Mutating a nanobody against a SnoaL-like domain protein

The starting design is a nanobody (VHH) that rests its CDR2 and CDR3 loops against a SnoaL-like domain-containing protein from Actinomycetota, covering part of a helix and the neighboring loops and strands. All structures here are predicted, and every change in binding comes from a computational model's assessment of them, not from measurement.

Target sequence: MASQNIEAIRACYAGFRDRDVEGILSGMHPDVEWVHPDGMAKYGLGGTKLGHAGIKEFLAHVPTVLGGMKLSPQEFIEQGDRVIVLGTREVTSRTGTTATLNFVHSWTMRDGRATRMEDIFDTVAFHELIES

Starting nanobody sequence: QVQLVESGGGLVQAGGSLTLSCVASGRTSSINSMGWFRQAPGKEREFVAAINLFVGVTNYADSVKGRFTISRDDAKNTVYLQMNSLKPEETAVYYCAASELDHPSERESQYDYWGQGTQVTVSS

A model of the two together, with the target as the first chain:
Amino acid sequence: MASQNIEAIRACYAGFRDRDVEGILSGMHPDVEWVHPDGMAKYGLGGTKLGHAGIKEFLAHVPTVLGGMKLSPQEFIEQGDRVIVLGTREVTSRTGTTATLNFVHSWTMRDGRATRMEDIFDTVAFHELIES
Amino acid sequence: QVQLVESGGGLVQAGGSLTLSCVASGRTSSINSMGWFRQAPGKEREFVAAINLFVGVTNYADSVKGRFTISRDDAKNTVYLQMNSLKPEETAVYYCAASELDHPSERESQYDYWGQGTQVTVSS
Repeated sequence: MASQNIEAIRACYAGFRDRDVEGILSGMHPDVEWVHPDGMAKYGLGGTKLGHAGIKEFLAHVPTVLGGMKLSPQEFIEQGDRVIVLGTREVTSRTGTTATLNFVHSWTMRDGRATRMEDIFDTVAFHELIES
Repeated sequence: QVQLVESGGGLVQAGGSLTLSCVASGRTSSINSMGWFRQAPGKEREFVAAINLFVGVTNYADSVKGRFTISRDDAKNTVYLQMNSLKPEETAVYYCAASELDHPSERESQYDYWGQGTQVTVSS
């Protein structure tokens, strides 16, 4: 059987794919830290957002910056309460230009729900897509 | 293919209110944002309002902020435009538009699908 943490994280990705915000949040503790690189602060998408309210604010802000995003998680590496996910995403600018960019998500889990997710990626490549 | 059908247009007195509806049908899973544009006689079509169907973030033309409200239904295939405090210069054909982009764009070139339009006439 797949681990309980990996199953929970896969359900979060399915929620993101299906545009199911409540499904995404059900995988998150109320005190979750939702973390993105400081290099995204220019677009209002950097730093730490707290709790379900912080995630909702983040997700609502994304369409003001991007035209779309499709995640393809490819590799799940689990040790204890940590899961590292490597994959690619198709990111679309507001004007319809699309690029395939790498991501790493660092998940910290407790009782089958996330207490932290940190998105780690090349912010220069991401900035170039946004500005295209 | 997506089809958009507007309804709710008509004649209203200045200062009055009107609600427009737009129903999307067909392959609606491909659309992520919807909006309203309008075209007065002899003028270019102009942006009114748009909404992301899933997270609900909106964008409004400056001329309608505070008076118009765009919203969507739970099924994410219908949008509404509540128009309050209508002015005679807002007489126009109002067009519904839909886009595969998440961004609720003010640029008509970003919209993939268009309705036939509904007439709104505001009498003084």

Residues are numbered sequentially along each chain, without an antibody numbering scheme. In the binder's CDR2, N52, V55 and V57 gather around the target's helical P63, with V55 also reaching target A60 and V57 reaching target T64. Binder F54 lies against R19, in a target loop.

In CDR3, binder D102 forms a salt bridge with that same arginine, touches target P63 and G67, and shares a backbone-to-backbone hydrogen bond with G67. Binder H103 hydrogen-bonds to the backbone of target P63 and leans on T64 and R94. The binder's L101, P104 and Q110 meet the target's G67, P63 and T95, respectively. Each mutant is made from, and compared with, the best design so far, called the incumbent.

What happens when the binder takes N52L in CDR2 and L101R in CDR3? The mutant ranks far lower. N52 and L101 touch target P63 and G67 in the incumbent, but the mutant cannot be placed reliably, so its contacts are unknown. Losing a small polar side chain could be responsible, as could putting a positive charge in place of a hydrophobic one.

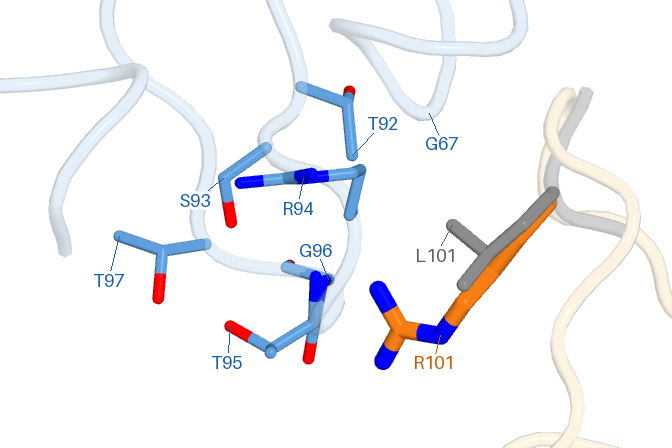
L101R overlaid on the earlier pose near target G67 and T92 to T97, with the old side chain gray, the new one orange and target residues blue. Dashes in these pictures mark polar contacts in a single prediction; a bond that most other predictions lack is treated as absent in the text.

How does N52F fare on its own? It is computed to be strongly unfavorable. The compact asparagine fits against target P63, whereas phenylalanine leaves the binder without a dependable position. Aromatic rings often pair well with proline, but this spot may lack the room, or CDR2 may need the polar amide to hold its shape.

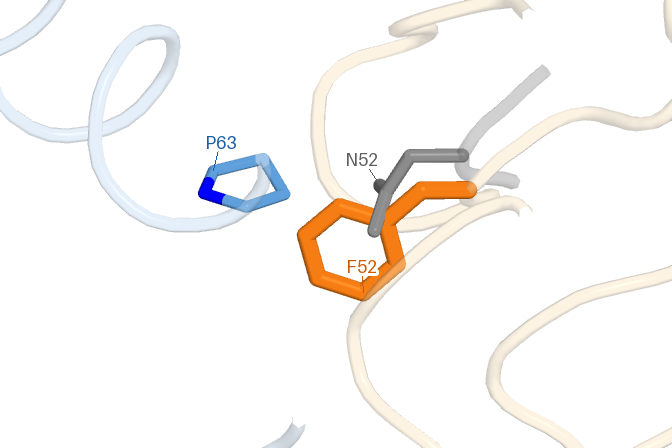
N52F beside target P63.

What does H103I do in CDR3? It is expected to hurt badly. Histidine offers both a hydrogen bond to the backbone of target P63 and a flat surface for target T64 and R94. Isoleucine's branched hydrocarbon side chain has neither feature, which may be why no clear binding arrangement emerges.

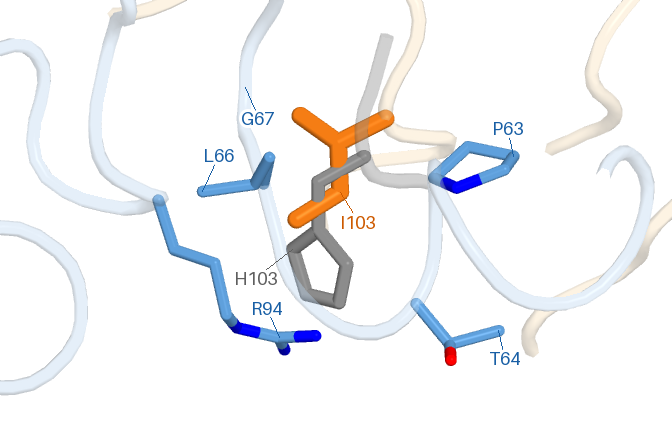
H103I with target P63, T64, G67 and R94.

Where does F54E, in CDR2, leave the design? It becomes a much poorer predicted binder. Phenylalanine lies against target R19, and although a glutamate might pair with that arginine, the prediction is too uncertain to show such a bridge. An opposite charge seems to be no substitute for a broad ring here.

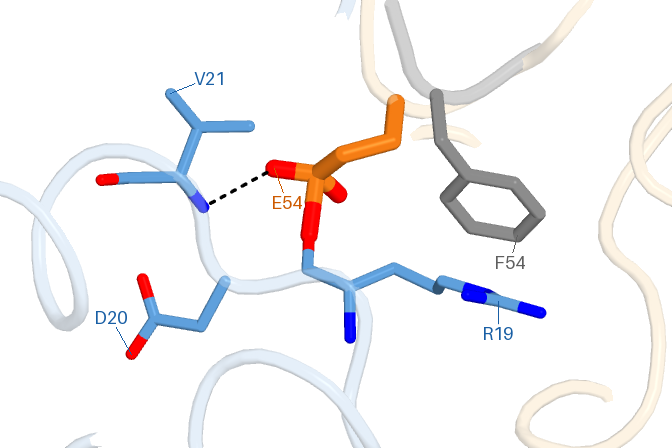
F54E near target R19, D20 and V21.

What follows from D102R in CDR3? This mutant is far inferior by the score, and its placement is unresolved. The aspartate's salt bridge to target R19 is no longer possible, and in the old arrangement two positive side chains would be neighbors. Losing the small acidic partner is a likely cause, perhaps compounded by repulsion.

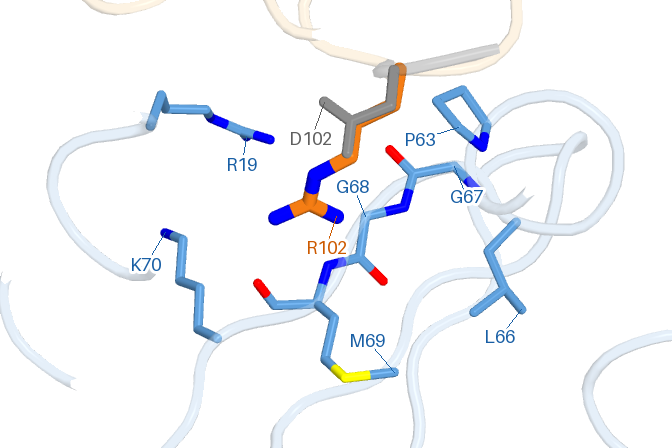
D102R overlaid on the earlier pose, with target R19, P63 and G67.

How do the adjacent CDR3 mutations D102H and H103W perform together? They are computed to be highly unfavorable. Histidine lacks the negative charge that pairs with target R19, while tryptophan may be too large for the place beside target P63 and T64. No trustworthy complex is available to check either idea, and the blame cannot be divided.

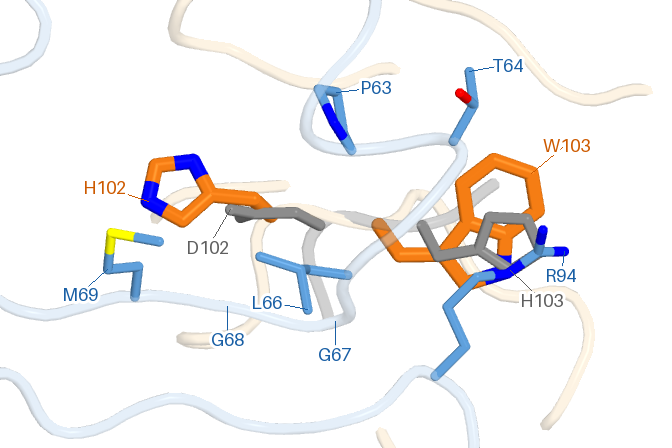
D102H and H103W with target P63, T64, G67 and R94.

What about E100D with D102N, both in CDR3? The pair ranks far below the incumbent. Binder E100 has no consistent target contact, whereas D102 pairs with target R19, and the mutant's own contacts cannot be read. Asparagine keeps roughly the shape of aspartate without its charge, suggesting that the charge matters, though shortening residue 100 could also disturb the loop.

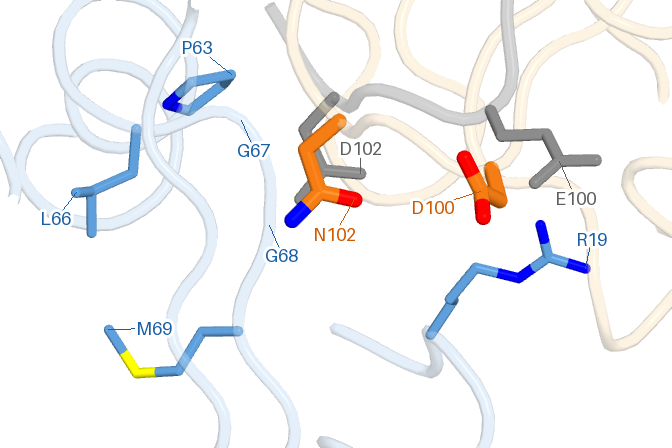
E100D and D102N with target R19, P63 and G67.

How do the same positions respond to E100R and D102W? The result is a far poorer predicted binder, with no settled orientation on the target. CDR3 loses two acids, including the partner of target R19, and gains a positive charge and a bulky ring. The missing salt bridge is common to all these D102 mutants and plausibly contributes to each loss.

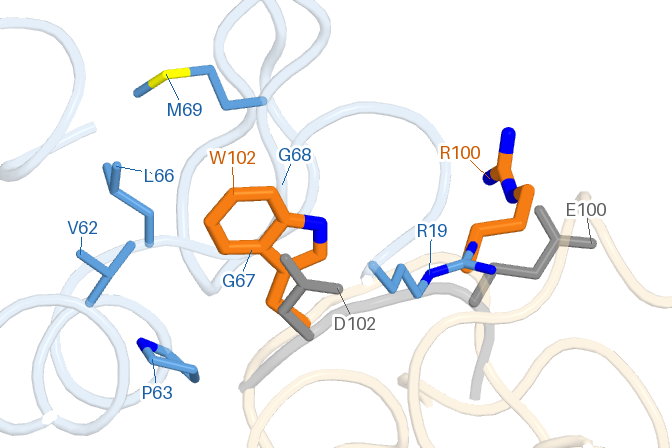
E100R and D102W with target R19, V62, P63 and G67.

What is the effect of H103F in CDR3? It is expected to hurt severely, and the binder's position becomes uncertain. Phenylalanine retains a flat ring that could in principle lie against target T64 and R94, but it cannot make histidine's hydrogen bond to the P63 backbone. Taken with H103I, this suggests that nonpolar contact alone is insufficient.

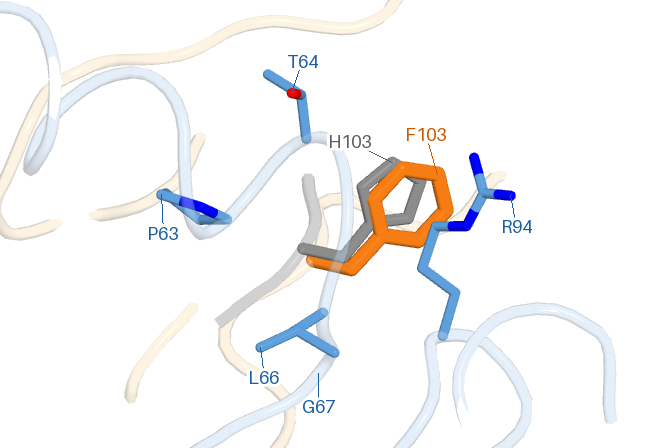
H103F with target P63, T64 and R94.

How does V57D in CDR2 combine with L101Y in CDR3? The score rates the mutant far inferior. In the incumbent, V57 covers target P63 and T64 while L101 meets target G67; the replacements cannot be located with confidence. Burying a charge against the helix could be costly, and tyrosine might crowd the strand, but neither effect is isolated.

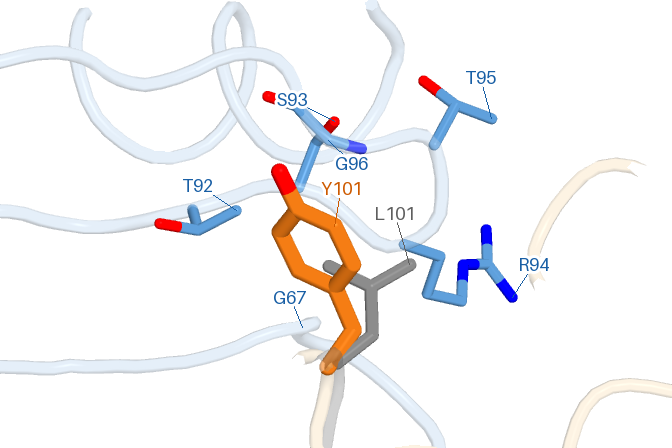
L101Y overlaid on the earlier pose, near target G67 and T92 to G96.

What comes of D112A, toward the end of CDR3? It is computed to be favorable, and this mutant becomes the incumbent. Neither the aspartate nor the alanine makes lasting contact with the target, but binder L101 gains a contact with target G96. Removing the charged side chain may let CDR3 settle differently, which would make the benefit indirect.

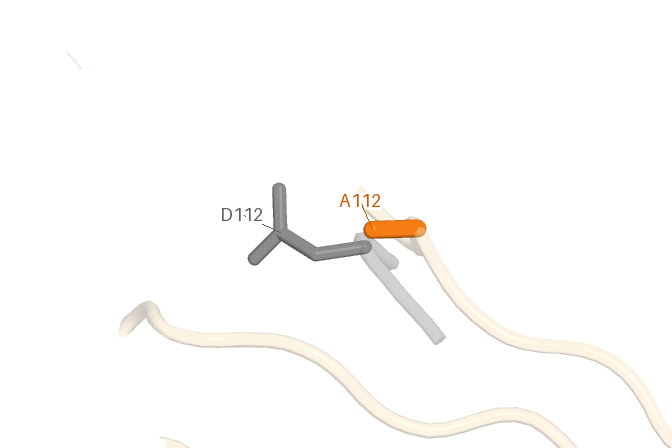
D112A, with no target residue close enough to draw.

With D112A in place, what does V57I do in CDR2? The mutant ranks much lower. Valine sits against target P63 and T64, and with just one more carbon the binder no longer has a reliable placement. The fit against this helix may be too close to accept a larger side chain, even one of similar chemistry.

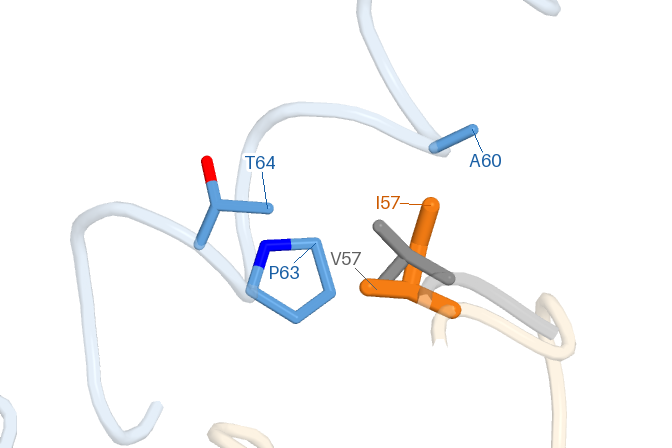
V57I beside target A60, P63 and T64.

How does the design respond to E108P in CDR3? It ranks about level with the incumbent, so the mutation is not kept. Neither glutamate nor proline engages the target consistently. Since proline both removes a charge and restricts the backbone, this position appears more tolerant than the contact positions changed so far.

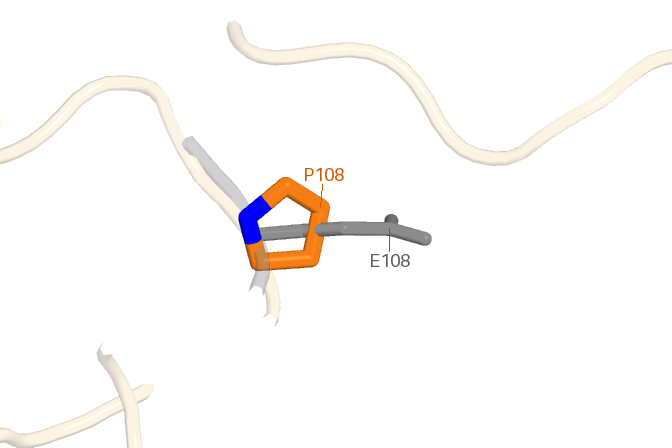
E108P, with no target residue within drawing range.

What do I31V in CDR1 and S109E in CDR3 do together? They are expected to help, and both join D112A in the incumbent. One trims a hydrophobic side chain and the other adds a negative charge, yet neither position holds a steady target contact before or after. The contacts do not explain the gain, and neither mutation can be credited alone.

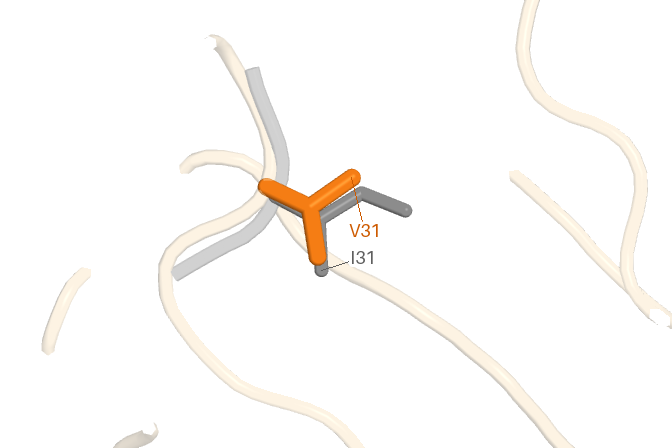
I31V, with no target residue near enough to show.

How does H103Q fare in this version of CDR3? It gives a much poorer predicted binder whose contacts cannot be assigned. Glutamine can donate a hydrogen bond, but it is more flexible and has no ring. Alongside the earlier substitutions, this suggests that the site at target P63, T64 and R94 needs histidine's particular combination of size, flatness and polarity.

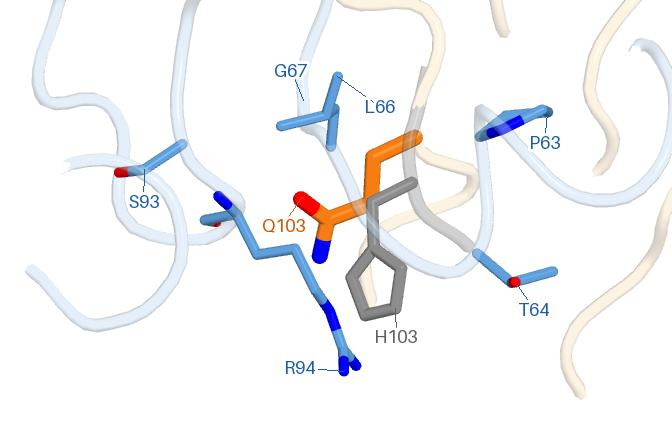
H103Q with target P63, T64, S93 and R94.

What happens with P104I, one residue along? The change is computed to be very unfavorable. Binder P104 rests on target P63, while the isoleucine mutant has no well-defined docking position. Proline may do two jobs here, touching the helix and shaping the backbone that presents binder D102 and H103.

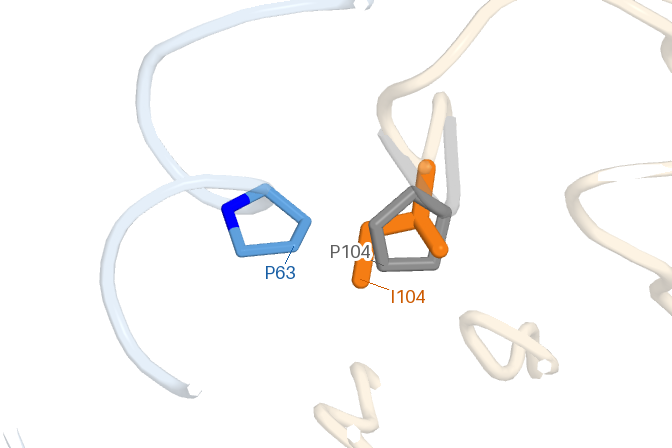
P104I beside target P63.

Where does F54V, in CDR2, stand? It is far inferior by the score. Valine still touches target R19, as phenylalanine does, so merely keeping the contact is not enough. With both valine and glutamate faring badly, a reasonable inference is that the arginine favors a broad aromatic face, possibly through a cation–π interaction.

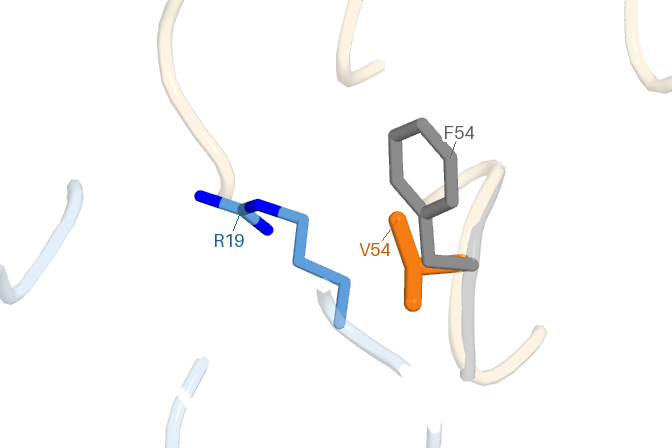
F54V beside target R19.

What does Q110L do in CDR3? It yields a better predicted binder, which becomes the incumbent. Both glutamine and leucine lie against T95 in a target loop, so the partner stays the same while the chemistry changes. Leucine may suit the threonine's methyl group better and avoid the cost of partly burying a polar amide.

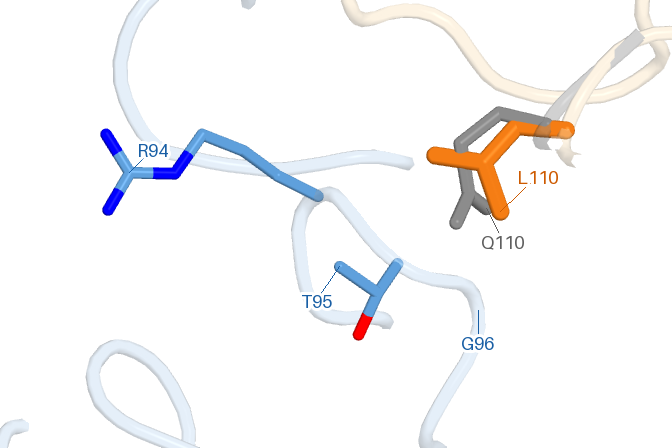
Q110L with target R94, T95 and G96.

The best design overall carries I31V, S109E, Q110L and D112A. It ranks far higher than the starting nanobody, and its interface is predicted with confidence.

Final sequence: QVQLVESGGGLVQAGGSLTLSCVASGRTSSVNSMGWFRQAPGKEREFVAAINLFVGVTNYADSVKGRFTISRDDAKNTVYLQMNSLKPEETAVYYCAASELDHPSEREELYAYWGQGTQVTVSS

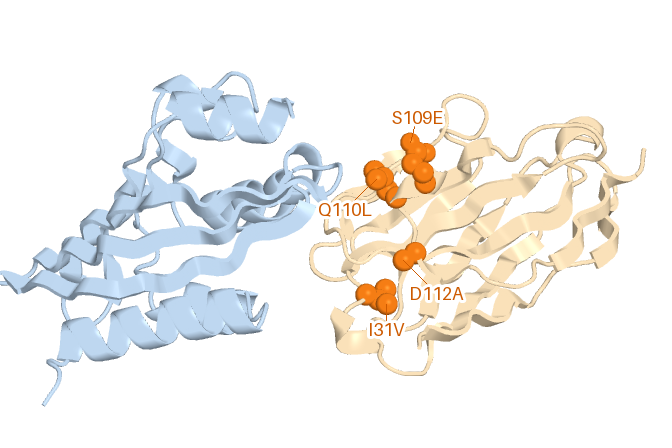
The whole final complex, with the target pale blue, the binder pale orange and side chains that differ from the start as orange spheres.

The central contacts of the starting design survive. In addition, binder N32 in CDR1 hydrogen-bonds to target R19, and binder L101 now spans target G67, T95 and G96.

For this target, the predictions favor a binder that meets R19 with a small acid at binder position 102 and an aromatic ring at 54, while keeping the backbone hydrogen bond to target G67. Around target P63 and T64, they favor histidine at binder position 103, proline at 104, a small polar residue at 52 and valine at 57. Binder V55 and L101 add hydrophobic contact, although V55 is never varied and L101 changes only alongside other mutations.

The predictions argue against removing the charge at binder position 102, adding bulk against the helix, or replacing the rings at 54, 103 and 104. They favor keeping that center intact and making changes around it: a nonpolar leucine at 110 against target T95, alanine at 112, and the pairing of valine at 31 with glutamate at 109.